# Nanobody substitutions against a Paraburkholderia inclusion body protein

Arginine and lysine side chains lay close to small nonpolar patches at this site on an inclusion body protein from Paraburkholderia. A nanobody binding there had to cover greasy surface while accommodating charged groups, which are costly to take out of water. Effects on binding were inferred from computed models of each complex and their interfaces, with nothing measured.

Target sequence: MESEYPIRPAPRRINVLVVVDTDEITSAYRPNRDASHPKVLGHHCPVSICTDARDAIRFQATGKPRLNANIGDIVSIAGTSSSANSQDAVLLYSLRSSVDGSIVAPPQLVVLTRSGAVEPNPDSQDRDGLPPTHREASFSRISSTVLERGVETLELAFALYTLADDGQSQRTFGYYACHFVIASI

Starting nanobody: QVQLVESGGGLVQAGASLRLSCAASGSINDDSFGSIGWYRQAPGKQRELVAAIILEYGTPNYADSVKGRFTISRDRAKNMVYLQMNSLKPEDTAVYYCNFFQIEDETIEDSWGQGTQVTVSS

Here is the predicted structure of the unmutated complex.
């Protein structure tokens, strides 16, 4: 017995991790302290992208990353620095369309807390971080749902922090944005 | 820009079958992010997806209302797309449109045929 129509894929949650090369930004740009008007980085935003939807991310000829998604997919974007926020740090804070009539639902920033988040134990006997410490930690993601077919360029804004001279504190360097394209057929 | 011409519509009794054809002229890149298929619009209603083939994978996608009754297929050599419609119901009465939709970088092609009427009488 064989169906002549495929089962429509269930809507999927696509997790996207954007890793920002902060040294490239801090060496090339002045601090921009206006979070409402992040500095949009030029042709080549210095990011790498990981996703659990391996075939969904492409880089366009312009260098912009593009996510190929299905209508109904939930896109969830997180950001970090190349040092996993242990030196310079990045916090994503906005994903915005420059035009009315978007193909995605208005993106929402979600800040959540895990009371027992796993982190490496600095006092581990073998100095390998295991067994881990469990501590309260906050995480953020920007989520949206794809509503229509089409293509849309969005601004993904992030705050950049640099490690202070004391080697302990992270201070605001500035606010920047990269283009991120979502496409659906 | 791809041009699309539909044929095969008509008036039939409930329970009958029809086969719609869509002839495409112009170049279709099967490796692109795009789809080709059928939409329909009944009087006073919005145009809705019936069935489409995702070009990159060749995978058909169907509206729930037609699953098990309609079959979409494609003849790449002839640049044709077919919709076999079985067990037709009065609710299937609509103008059926062929559509080609493709995204290349940030450019959309969204091509439509002029439509073919399907009427299913009770």
């Amino acid at each position: 017995m064989e169906s002549e129509y495929p089962i429509r894929p269930a809507p999927r949650r696509i997790n996207v991790l954007v890793v920002v090369d902060t040294d490239e930004i801090t060496s090339a740009y002045r601090p921009n302290r206006d979070a409402s008007h992040p500095k949009v980085l030029g042709h080549h935003c210095p990011v790498s992208i990981c996703t659990d939807a391996r075939d969904a991310i492409r880089f366009q000829a312009t260098g912009k990353p593009r996510l190929n998604a299905n209508i109904g997919d939930i896109v969830s974007i997180a950001g970090t620095s190349s040092s996993a926020n242990s030196q310079d740090a990045v916090l994503l804070y906005s994903l915005r369309s420059s035009v009315d009539g978007s193909i995605v639902a208005p993106p929402q920033l979600v800040v959540l807390t895990r009371s027992g988040a796993v982190e490496p134990n600095p006092d581990s006997q073998d100095r390998d971080g295991l067994p881990p410490t469990h501590r309260e930690a906050s995480f953020s993601r920007i989520s949206s749902t794809v509503l229509e077919r089409g293509v849309e360029t969005l601004e993904l804004a992030f705050a950049l922090y640099t490690l202070a001279d004391d080697g302990q504190s992270q201070r605001t360097f500035g606010y920047y944005a990269c283009h991120f394209v979502i496409a659906s057929i | 820009q791809v041009q699309l011409v539909e044929s095969g519509g008509g008036l039939v009794q409930a329970g009958a079958s029809l086969r719609l054809s869509c002839a495409a002229s112009g170049s279709i890149n099967d490796d692109s992010f795009g789809s080709i298929g059928w939409y329909r619009q009944a009087p006073g209603k919005q145009r809705e997806l019936v069935a489409a083939i995702i070009l990159e994978y060749g995978t058909p996608n169907y509206a729930d209302s037609v699953k098990g009754r309609f079959t979409i297929s494609r003849d790449r050599a002839k640049n044709m797309v077919y919709l076999q419609m079985n067990s037709l119901k009065p609710e299937d009465t609509a103008v059926y449109y062929c559509n080609f939709f493709q995204i290349e970088d940030e450019t959309i092609e969204d091509s439509w045929g002029q439509g073919t009427q399907v009427t299913v009488s009770s």

Residues were numbered sequentially along each chain, without an antibody numbering scheme. Every substitution was in the binder, and each candidate was built from and compared with the best design so far, called the template.

## 1. Phe33 and Ile103

Changing phenylalanine 33 to tyrosine and isoleucine 103 to glutamine was predicted to make the nanobody bind far less strongly. In CDR1, Phe33 had rested against target Asn68 and Ala183 through Ile185, while Ile103 in CDR3 covered target Gly150, Val151, Ala183 and Ile185. The candidate gave no reliable pose. Both substitutions added polarity over largely nonpolar surface, a plausible cost, and neither was kept.

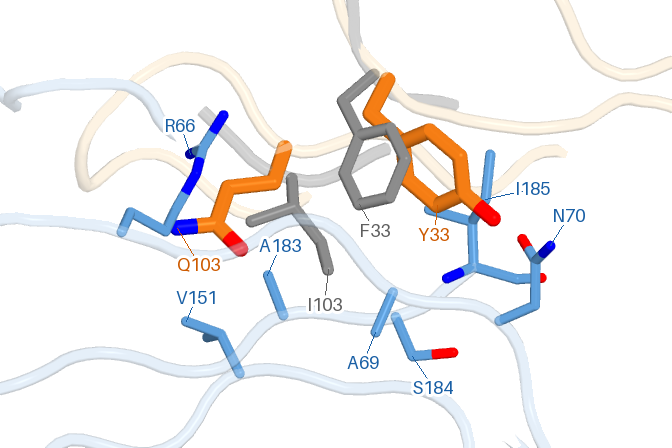
Phenylalanine 33 to tyrosine and isoleucine 103 to glutamine, overlaid on the template pose near target Val151, Ala183 and Ile185, with old side chains gray, new ones orange and target residues blue. Here and below, any dashes link polar atoms that lie close in one sampled model; some don't hold up in repeat predictions, and the text doesn't count them.

## 2. Ser35 and Phe101

With serine 35 to isoleucine and phenylalanine 101 to glutamine introduced, predicted affinity fell sharply. Ser35 in CDR1 had only grazed target Arg149 and Ile185, whereas Phe101 in CDR3 lay against both and Gly150. No dependable complex emerged. Losing the ring or crowding the space beside it could have been responsible.

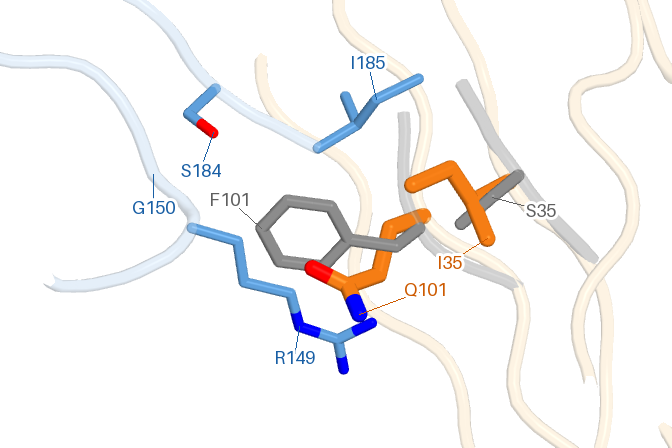
Serine 35 to isoleucine and phenylalanine 101 to glutamine, overlaid on the template pose near target Arg149 and Ile185.

## 3. Phe101 and Asp105

For phenylalanine 101 to tryptophan with aspartate 105 to histidine, predicted affinity was greatly diminished versus the template. Asp105 in CDR3 had touched target Gln60 and hydrogen-bonded through its backbone to target Arg66. The candidate could not be placed with confidence. Tryptophan may have been too large for the Phe101 site, and histidine removed a negative charge near an arginine.

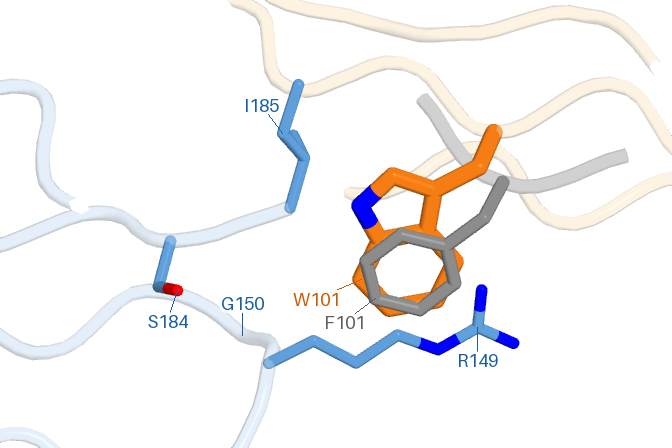
Phenylalanine 101 to tryptophan beside target Arg149, Gly150 and Ile185.

## 4. Tyr57 and Pro60

Changing tyrosine 57 to aspartate and proline 60 to threonine, both in CDR2, was predicted to make the nanobody bind more strongly. Tyr57 had scarcely reached target Asp55, but Asp57 formed a salt bridge with target Arg8. Pro60 had simply leaned on target Pro6. Thr60 packed against target Tyr5, made backbone-to-backbone hydrogen bonds with Pro6 and Arg8, and added another to the Pro6 backbone.

The pose shifted, bringing binder Arg19 into a salt bridge with target Glu2, Ile53 onto target Tyr5 and Ile54 onto target Arg8. Unlike proline, threonine has a backbone NH and a hydroxyl to donate, which probably helped CDR2 pair with the target's N-terminal loop, although neither substitution was tested alone. This candidate became the template.

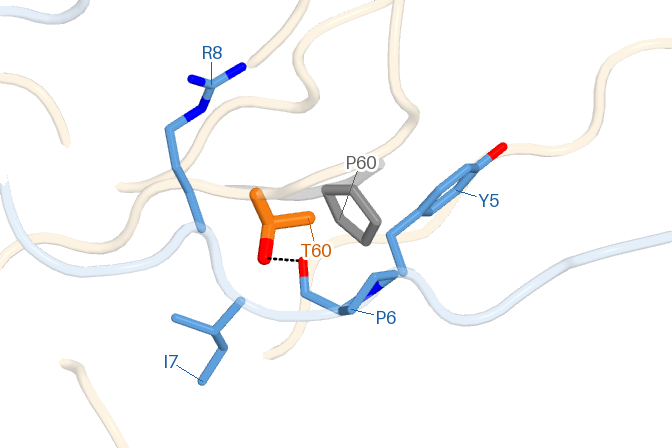
Proline 60 to threonine beside target Tyr5, Pro6, Ile7 and Arg8.

## 5. Ser35 and Asp105

With serine 35 to aspartate and aspartate 105 to valine introduced, computed affinity dropped steeply. No trustworthy pose remained. Aspartate put a charge where Ser35 had brushed target Arg149 and nonpolar Ile185, while valine removed one near target Gln60 and Arg66. Either could have hurt, and the template stood.

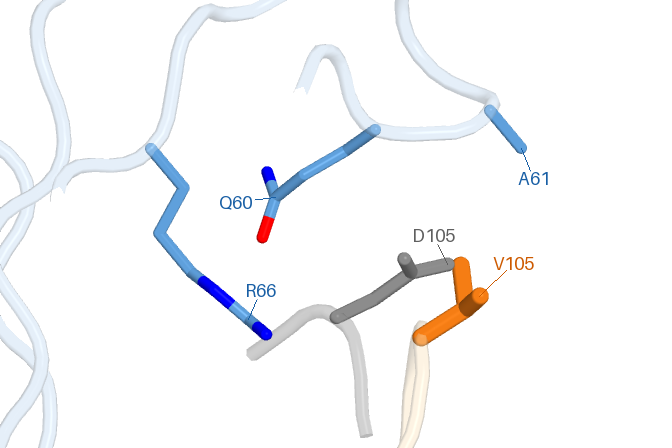
Aspartate 105 to valine, overlaid on the template pose near target Gln60, Ala61 and Arg66.

## 6. Asn99 and Ile108

For asparagine 99 to threonine with isoleucine 108 to leucine, both in CDR3, predicted affinity lay far below the template's. Asn99 had hydrogen-bonded to target Arg149, while the shorter Thr99 held no steady contact. Ile108 had packed against target Val151, which Leu108 only skimmed. Binder Phe101 and Ile103 also left target Gly150. Despite some new contacts for Ile103 and Glu106, these modest substitutions seemed to have unseated the loop.

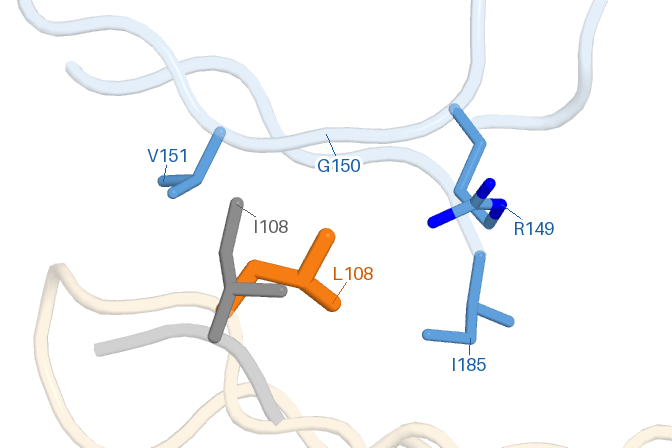
Isoleucine 108 to leucine beside target Arg149, Gly150, Val151 and Ile185.

## 7. Phe101 and Glu106

Changing phenylalanine 101 to tyrosine and glutamate 106 to leucine was predicted to weaken binding. Tyr101 stayed against target Arg149 and Ile185 and hydrogen-bonded to the Gly150 backbone. Leu106 in CDR3 reached target Val181 but gave up glutamate's salt bridge to target Lys64 and hydrogen bonds to target Gln60 and Thr153. Binder Arg19 and Asp57 lost their salt bridges too. The polar losses probably outweighed the gains.

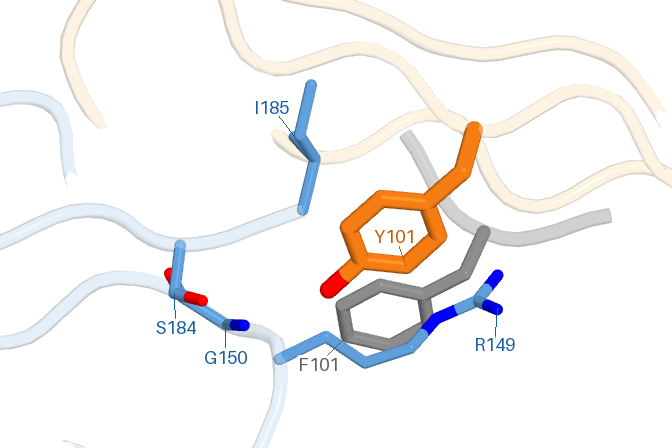
Phenylalanine 101 to tyrosine beside target Arg149, Gly150 and Ile185.

## 8. Phe33 and Ile53

With phenylalanine 33 to tyrosine and isoleucine 53 to glutamate introduced, predicted affinity held about steady, and the template was retained. Tyr33 preserved the ring's contacts and added a hydrogen bond to the backbone of target Ala183. Glu53 in CDR2 lost isoleucine's packing against target Tyr5, and the Arg19 and Asp57 salt bridges disappeared. Gains and losses may have cancelled. Tolerance of Tyr33 here made Gln103 the likelier problem in candidate 1, although the templates differed.

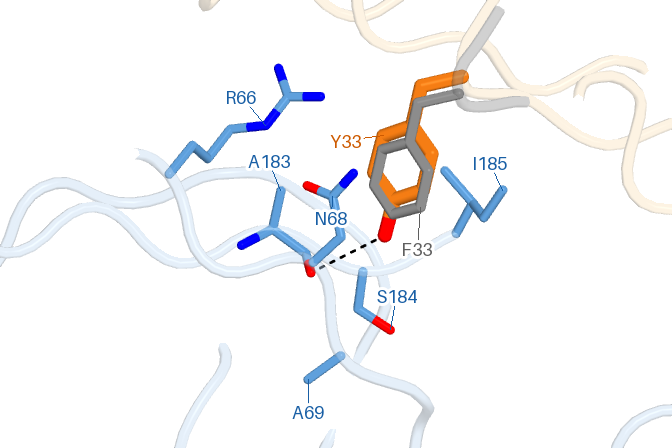
Phenylalanine 33 to tyrosine beside target Asn68, Ala183, Ser184 and Ile185.

## 9. Ile54 and Ile103

For isoleucine 54 to leucine with isoleucine 103 to phenylalanine, modelled affinity was diminished. Leu54 kept the same partners, target Arg8 and Ile185. Phe103 retained target Val151 but traded Gly150 and Ile185 for Arg66. Binder Phe101 lost target Gly150, and Asp105 and Glu106 lost contacts with target Gln60, suggesting that the bulkier ring had displaced its CDR3 neighbors.

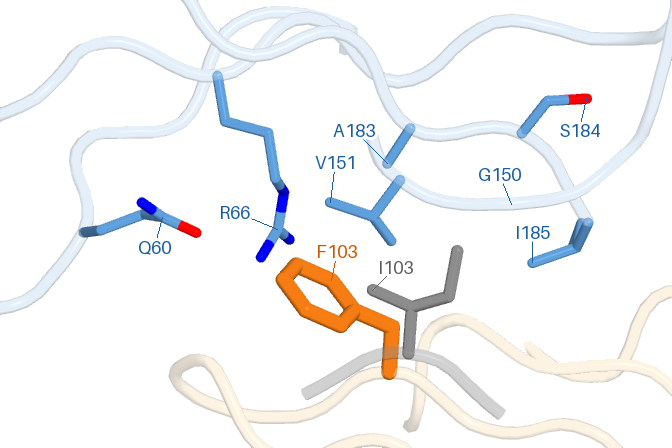
Isoleucine 103 to phenylalanine beside target Arg66, Gly150, Val151 and Ile185.

## 10. Phe33 and Thr60

Changing phenylalanine 33 to leucine and threonine 60 to tyrosine was expected from the models to weaken binding. Leu33 covered less than the ring had, missing target Ser184. Tyr60 kept the backbone pairing and the contact with target Tyr5 but lost threonine's additional hydrogen bond to target Pro6. Binder framework contacts with target Glu2, Ser3 and Ile7 also vanished, so both regions may have contributed.

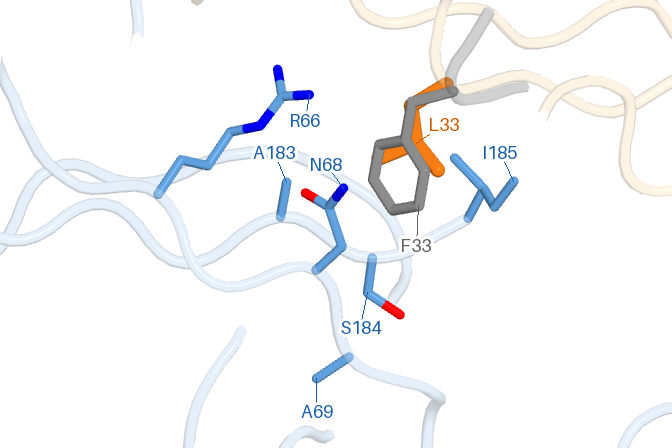
Phenylalanine 33 to leucine beside target Asn68, Ala183, Ser184 and Ile185.

## 11. Ile103 and Ile108

With isoleucine 103 to valine and isoleucine 108 to histidine introduced, predicted affinity fell. Val103 kept target Val151 but exchanged Gly150 and Ile185 for Arg66 and Ala183. His108 made only glancing contact with Val151, where isoleucine had packed. Binder Ile53 and Ile54 also slipped off target Tyr5 and Arg8. A smaller side chain and a more polar one apparently covered the nonpolar patch less well.

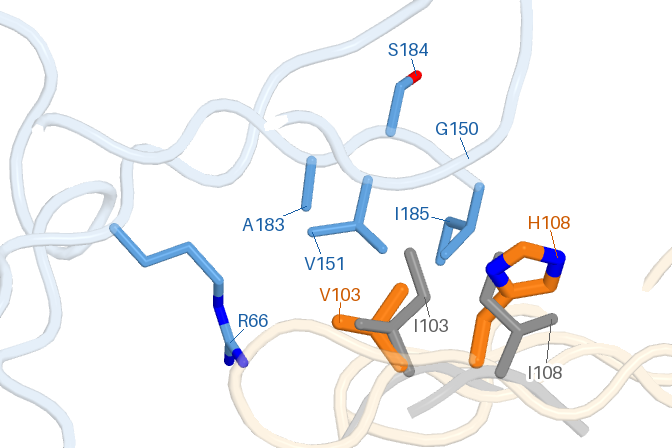
Isoleucine 103 to valine and isoleucine 108 to histidine near target Gly150, Val151 and Ile185.

## 12. Ile54 and Glu56

For isoleucine 54 to aspartate with glutamate 56 to arginine, both in CDR2, predicted affinity improved over the template. Asp54 still touched target Ile185 but no longer packed against target Arg8. Glu56 had formed a salt bridge with target Arg58, whereas Arg56 placed a like charge near it. Binder Asp57 and Thr59 lost their polar bonds to target Arg8, and Arg74 its backbone bond to target Ser3. These contacts did not explain the improvement. Both substitutions were carried forward in the new template.

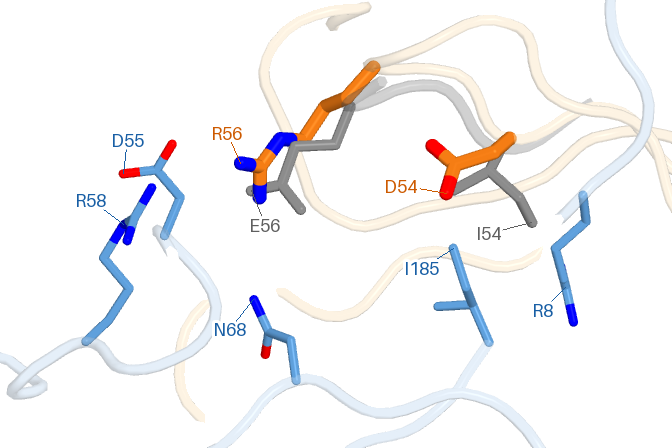
Isoleucine 54 to aspartate and glutamate 56 to arginine near target Arg8, Arg58 and Ile185.

## 13. Asp54 and Phe101

Changing aspartate 54 to alanine and phenylalanine 101 to glutamate was predicted to weaken binding greatly. Both original residues had touched target Ile185, and the candidate had no credible pose. Glutamate might have paired with target Arg149, but could not supply the broad nonpolar face of a ring. That was a plausible cause, though alanine's share was unknown.

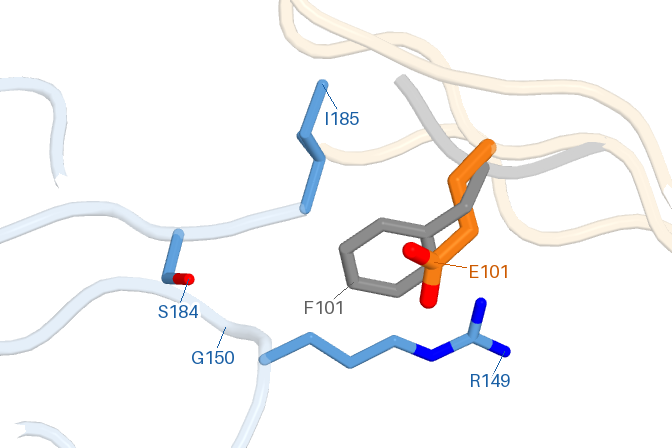
Phenylalanine 101 to glutamate, overlaid on the template pose near target Arg149, Gly150 and Ile185.

## 14. Asn61 and Glu106

With asparagine 61 to glutamine and glutamate 106 to glutamine introduced, computed affinity fell a long way. Asn61 in CDR2 had lain against target Arg8, and Glu106 had bonded to target Gln60 and Lys64. The model settled on no convincing complex. Glutamine preserved the size of Glu106 but not its charge, suggesting that the salt bridge mattered, though lengthening residue 61 could also have disturbed CDR2.

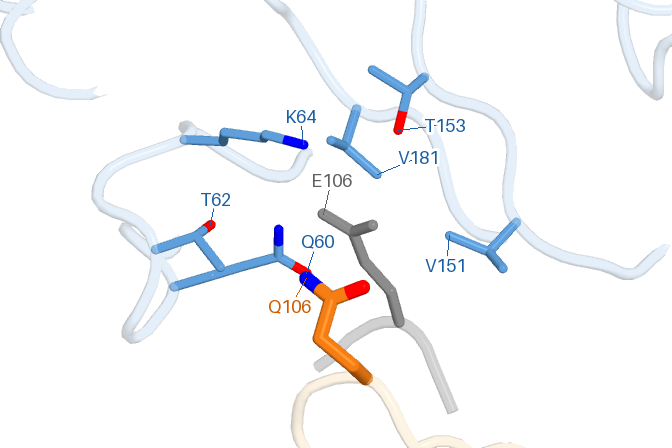
Glutamate 106 to glutamine, overlaid on the template pose near target Gln60, Lys64 and Thr153.

## 15. Thr59 and Asp105

For threonine 59 to alanine with aspartate 105 to glutamate, predicted affinity was roughly retained. Ala59 in CDR2 packed against target Arg8 as threonine had. Glu105 kept the backbone hydrogen bond to target Arg66, touched target Gln60 and bonded to the backbone of target Ala61. Either acid appeared acceptable here, but the added contacts brought no clear benefit, and the template stayed.

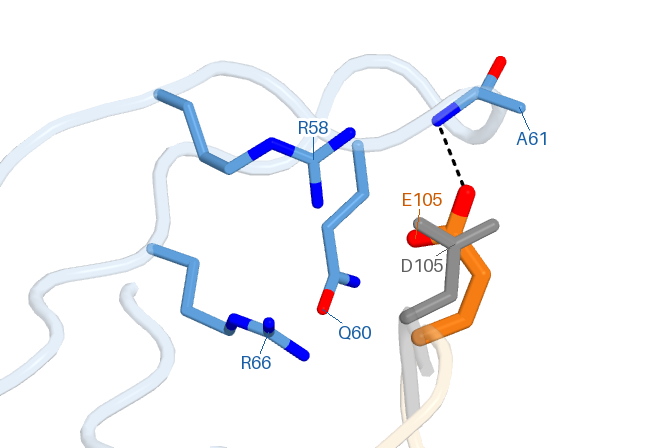
Aspartate 105 to glutamate beside target Gln60, Ala61 and Arg66.

## 16. Asp105 and Glu106

Changing aspartate 105 to leucine and glutamate 106 to lysine was predicted to make binding far weaker. The two acids had held CDR3 against target Gln60, Lys64 and Arg66, and no reliable pose survived their replacement. Removing both negative charges and adding a positive one probably turned attraction to this basic patch into repulsion.

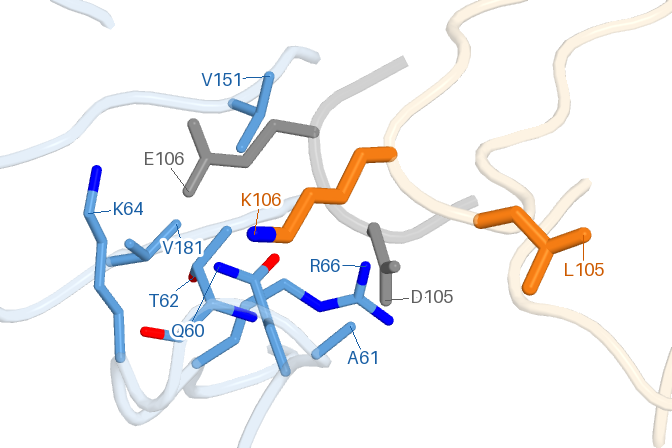
Aspartate 105 to leucine and glutamate 106 to lysine, overlaid on the template pose near target Gln60, Lys64 and Arg66.

## 17. Arg56 and Thr60

With arginine 56 to leucine and threonine 60 to proline introduced, predicted affinity fell sharply. Leucine removed the like charge near target Arg58, yet the candidate could not be confidently placed. Proline removed donors available for Thr60's bonding to the target's N-terminal loop, a likely cost. The starting design had found a pose with Pro60, however, so the other CDR2 substitutions probably mattered too.

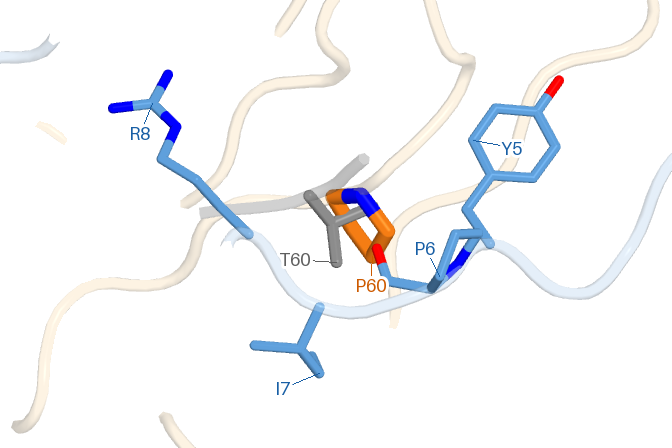
Threonine 60 to proline, overlaid on the template pose near target Tyr5, Pro6 and Arg8.

## The best design and what the target favored

Candidate 12 was best overall, with a confidently modelled interface and far better predicted binding than the start. It carried isoleucine 54 to aspartate, glutamate 56 to arginine, tyrosine 57 to aspartate and proline 60 to threonine, all in CDR2.

Final nanobody: QVQLVESGGGLVQAGASLRLSCAASGSINDDSFGSIGWYRQAPGKQRELVAAIDLRDGTTNYADSVKGRFTISRDRAKNMVYLQMNSLKPEDTAVYYCNFFQIEDETIEDSWGQGTQVTVSS

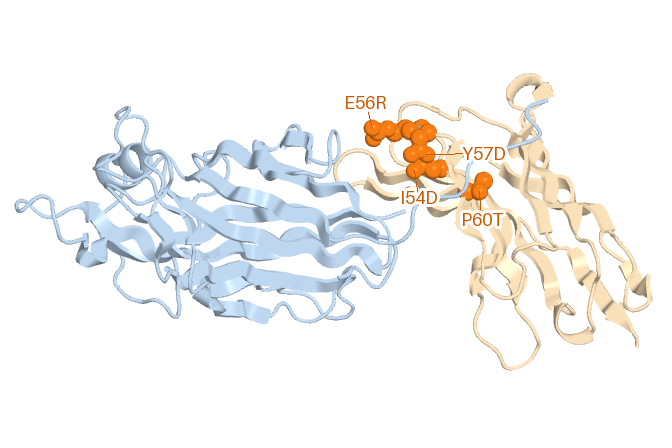
The final complex, with the target pale blue, the binder pale orange and side chains that differ from the start as orange spheres.

Because substitutions came in pairs, preferences at single positions remained inferences. The predictions favored a closely fitted nonpolar center: phenylalanine or tyrosine at binder position 33 against target Asn68 and Ala183 through Ile185, Phe101 over target Arg149, Gly150 and Ile185, and isoleucines at 103 and 108 against target Val151.

Around that center, they favored polar partners. Binder Tyr39, Asn99 and Asp110 bonded to target Arg149, though only Asn99 was varied. An acid at 105 and glutamate at 106 suited target Gln60, Lys64 and Arg66. In CDR2, Thr60 supplied hydrogen bonding to the target backbone at Pro6 and Arg8, while the advantage of Asp54 with Arg56 remained unexplained.

The predictions argued against replacing the ring at 101 with a polar chain or a larger ring, resizing or adding polarity to the CDR3 isoleucines, removing the negative charge at 105 or 106, and returning proline to position 60.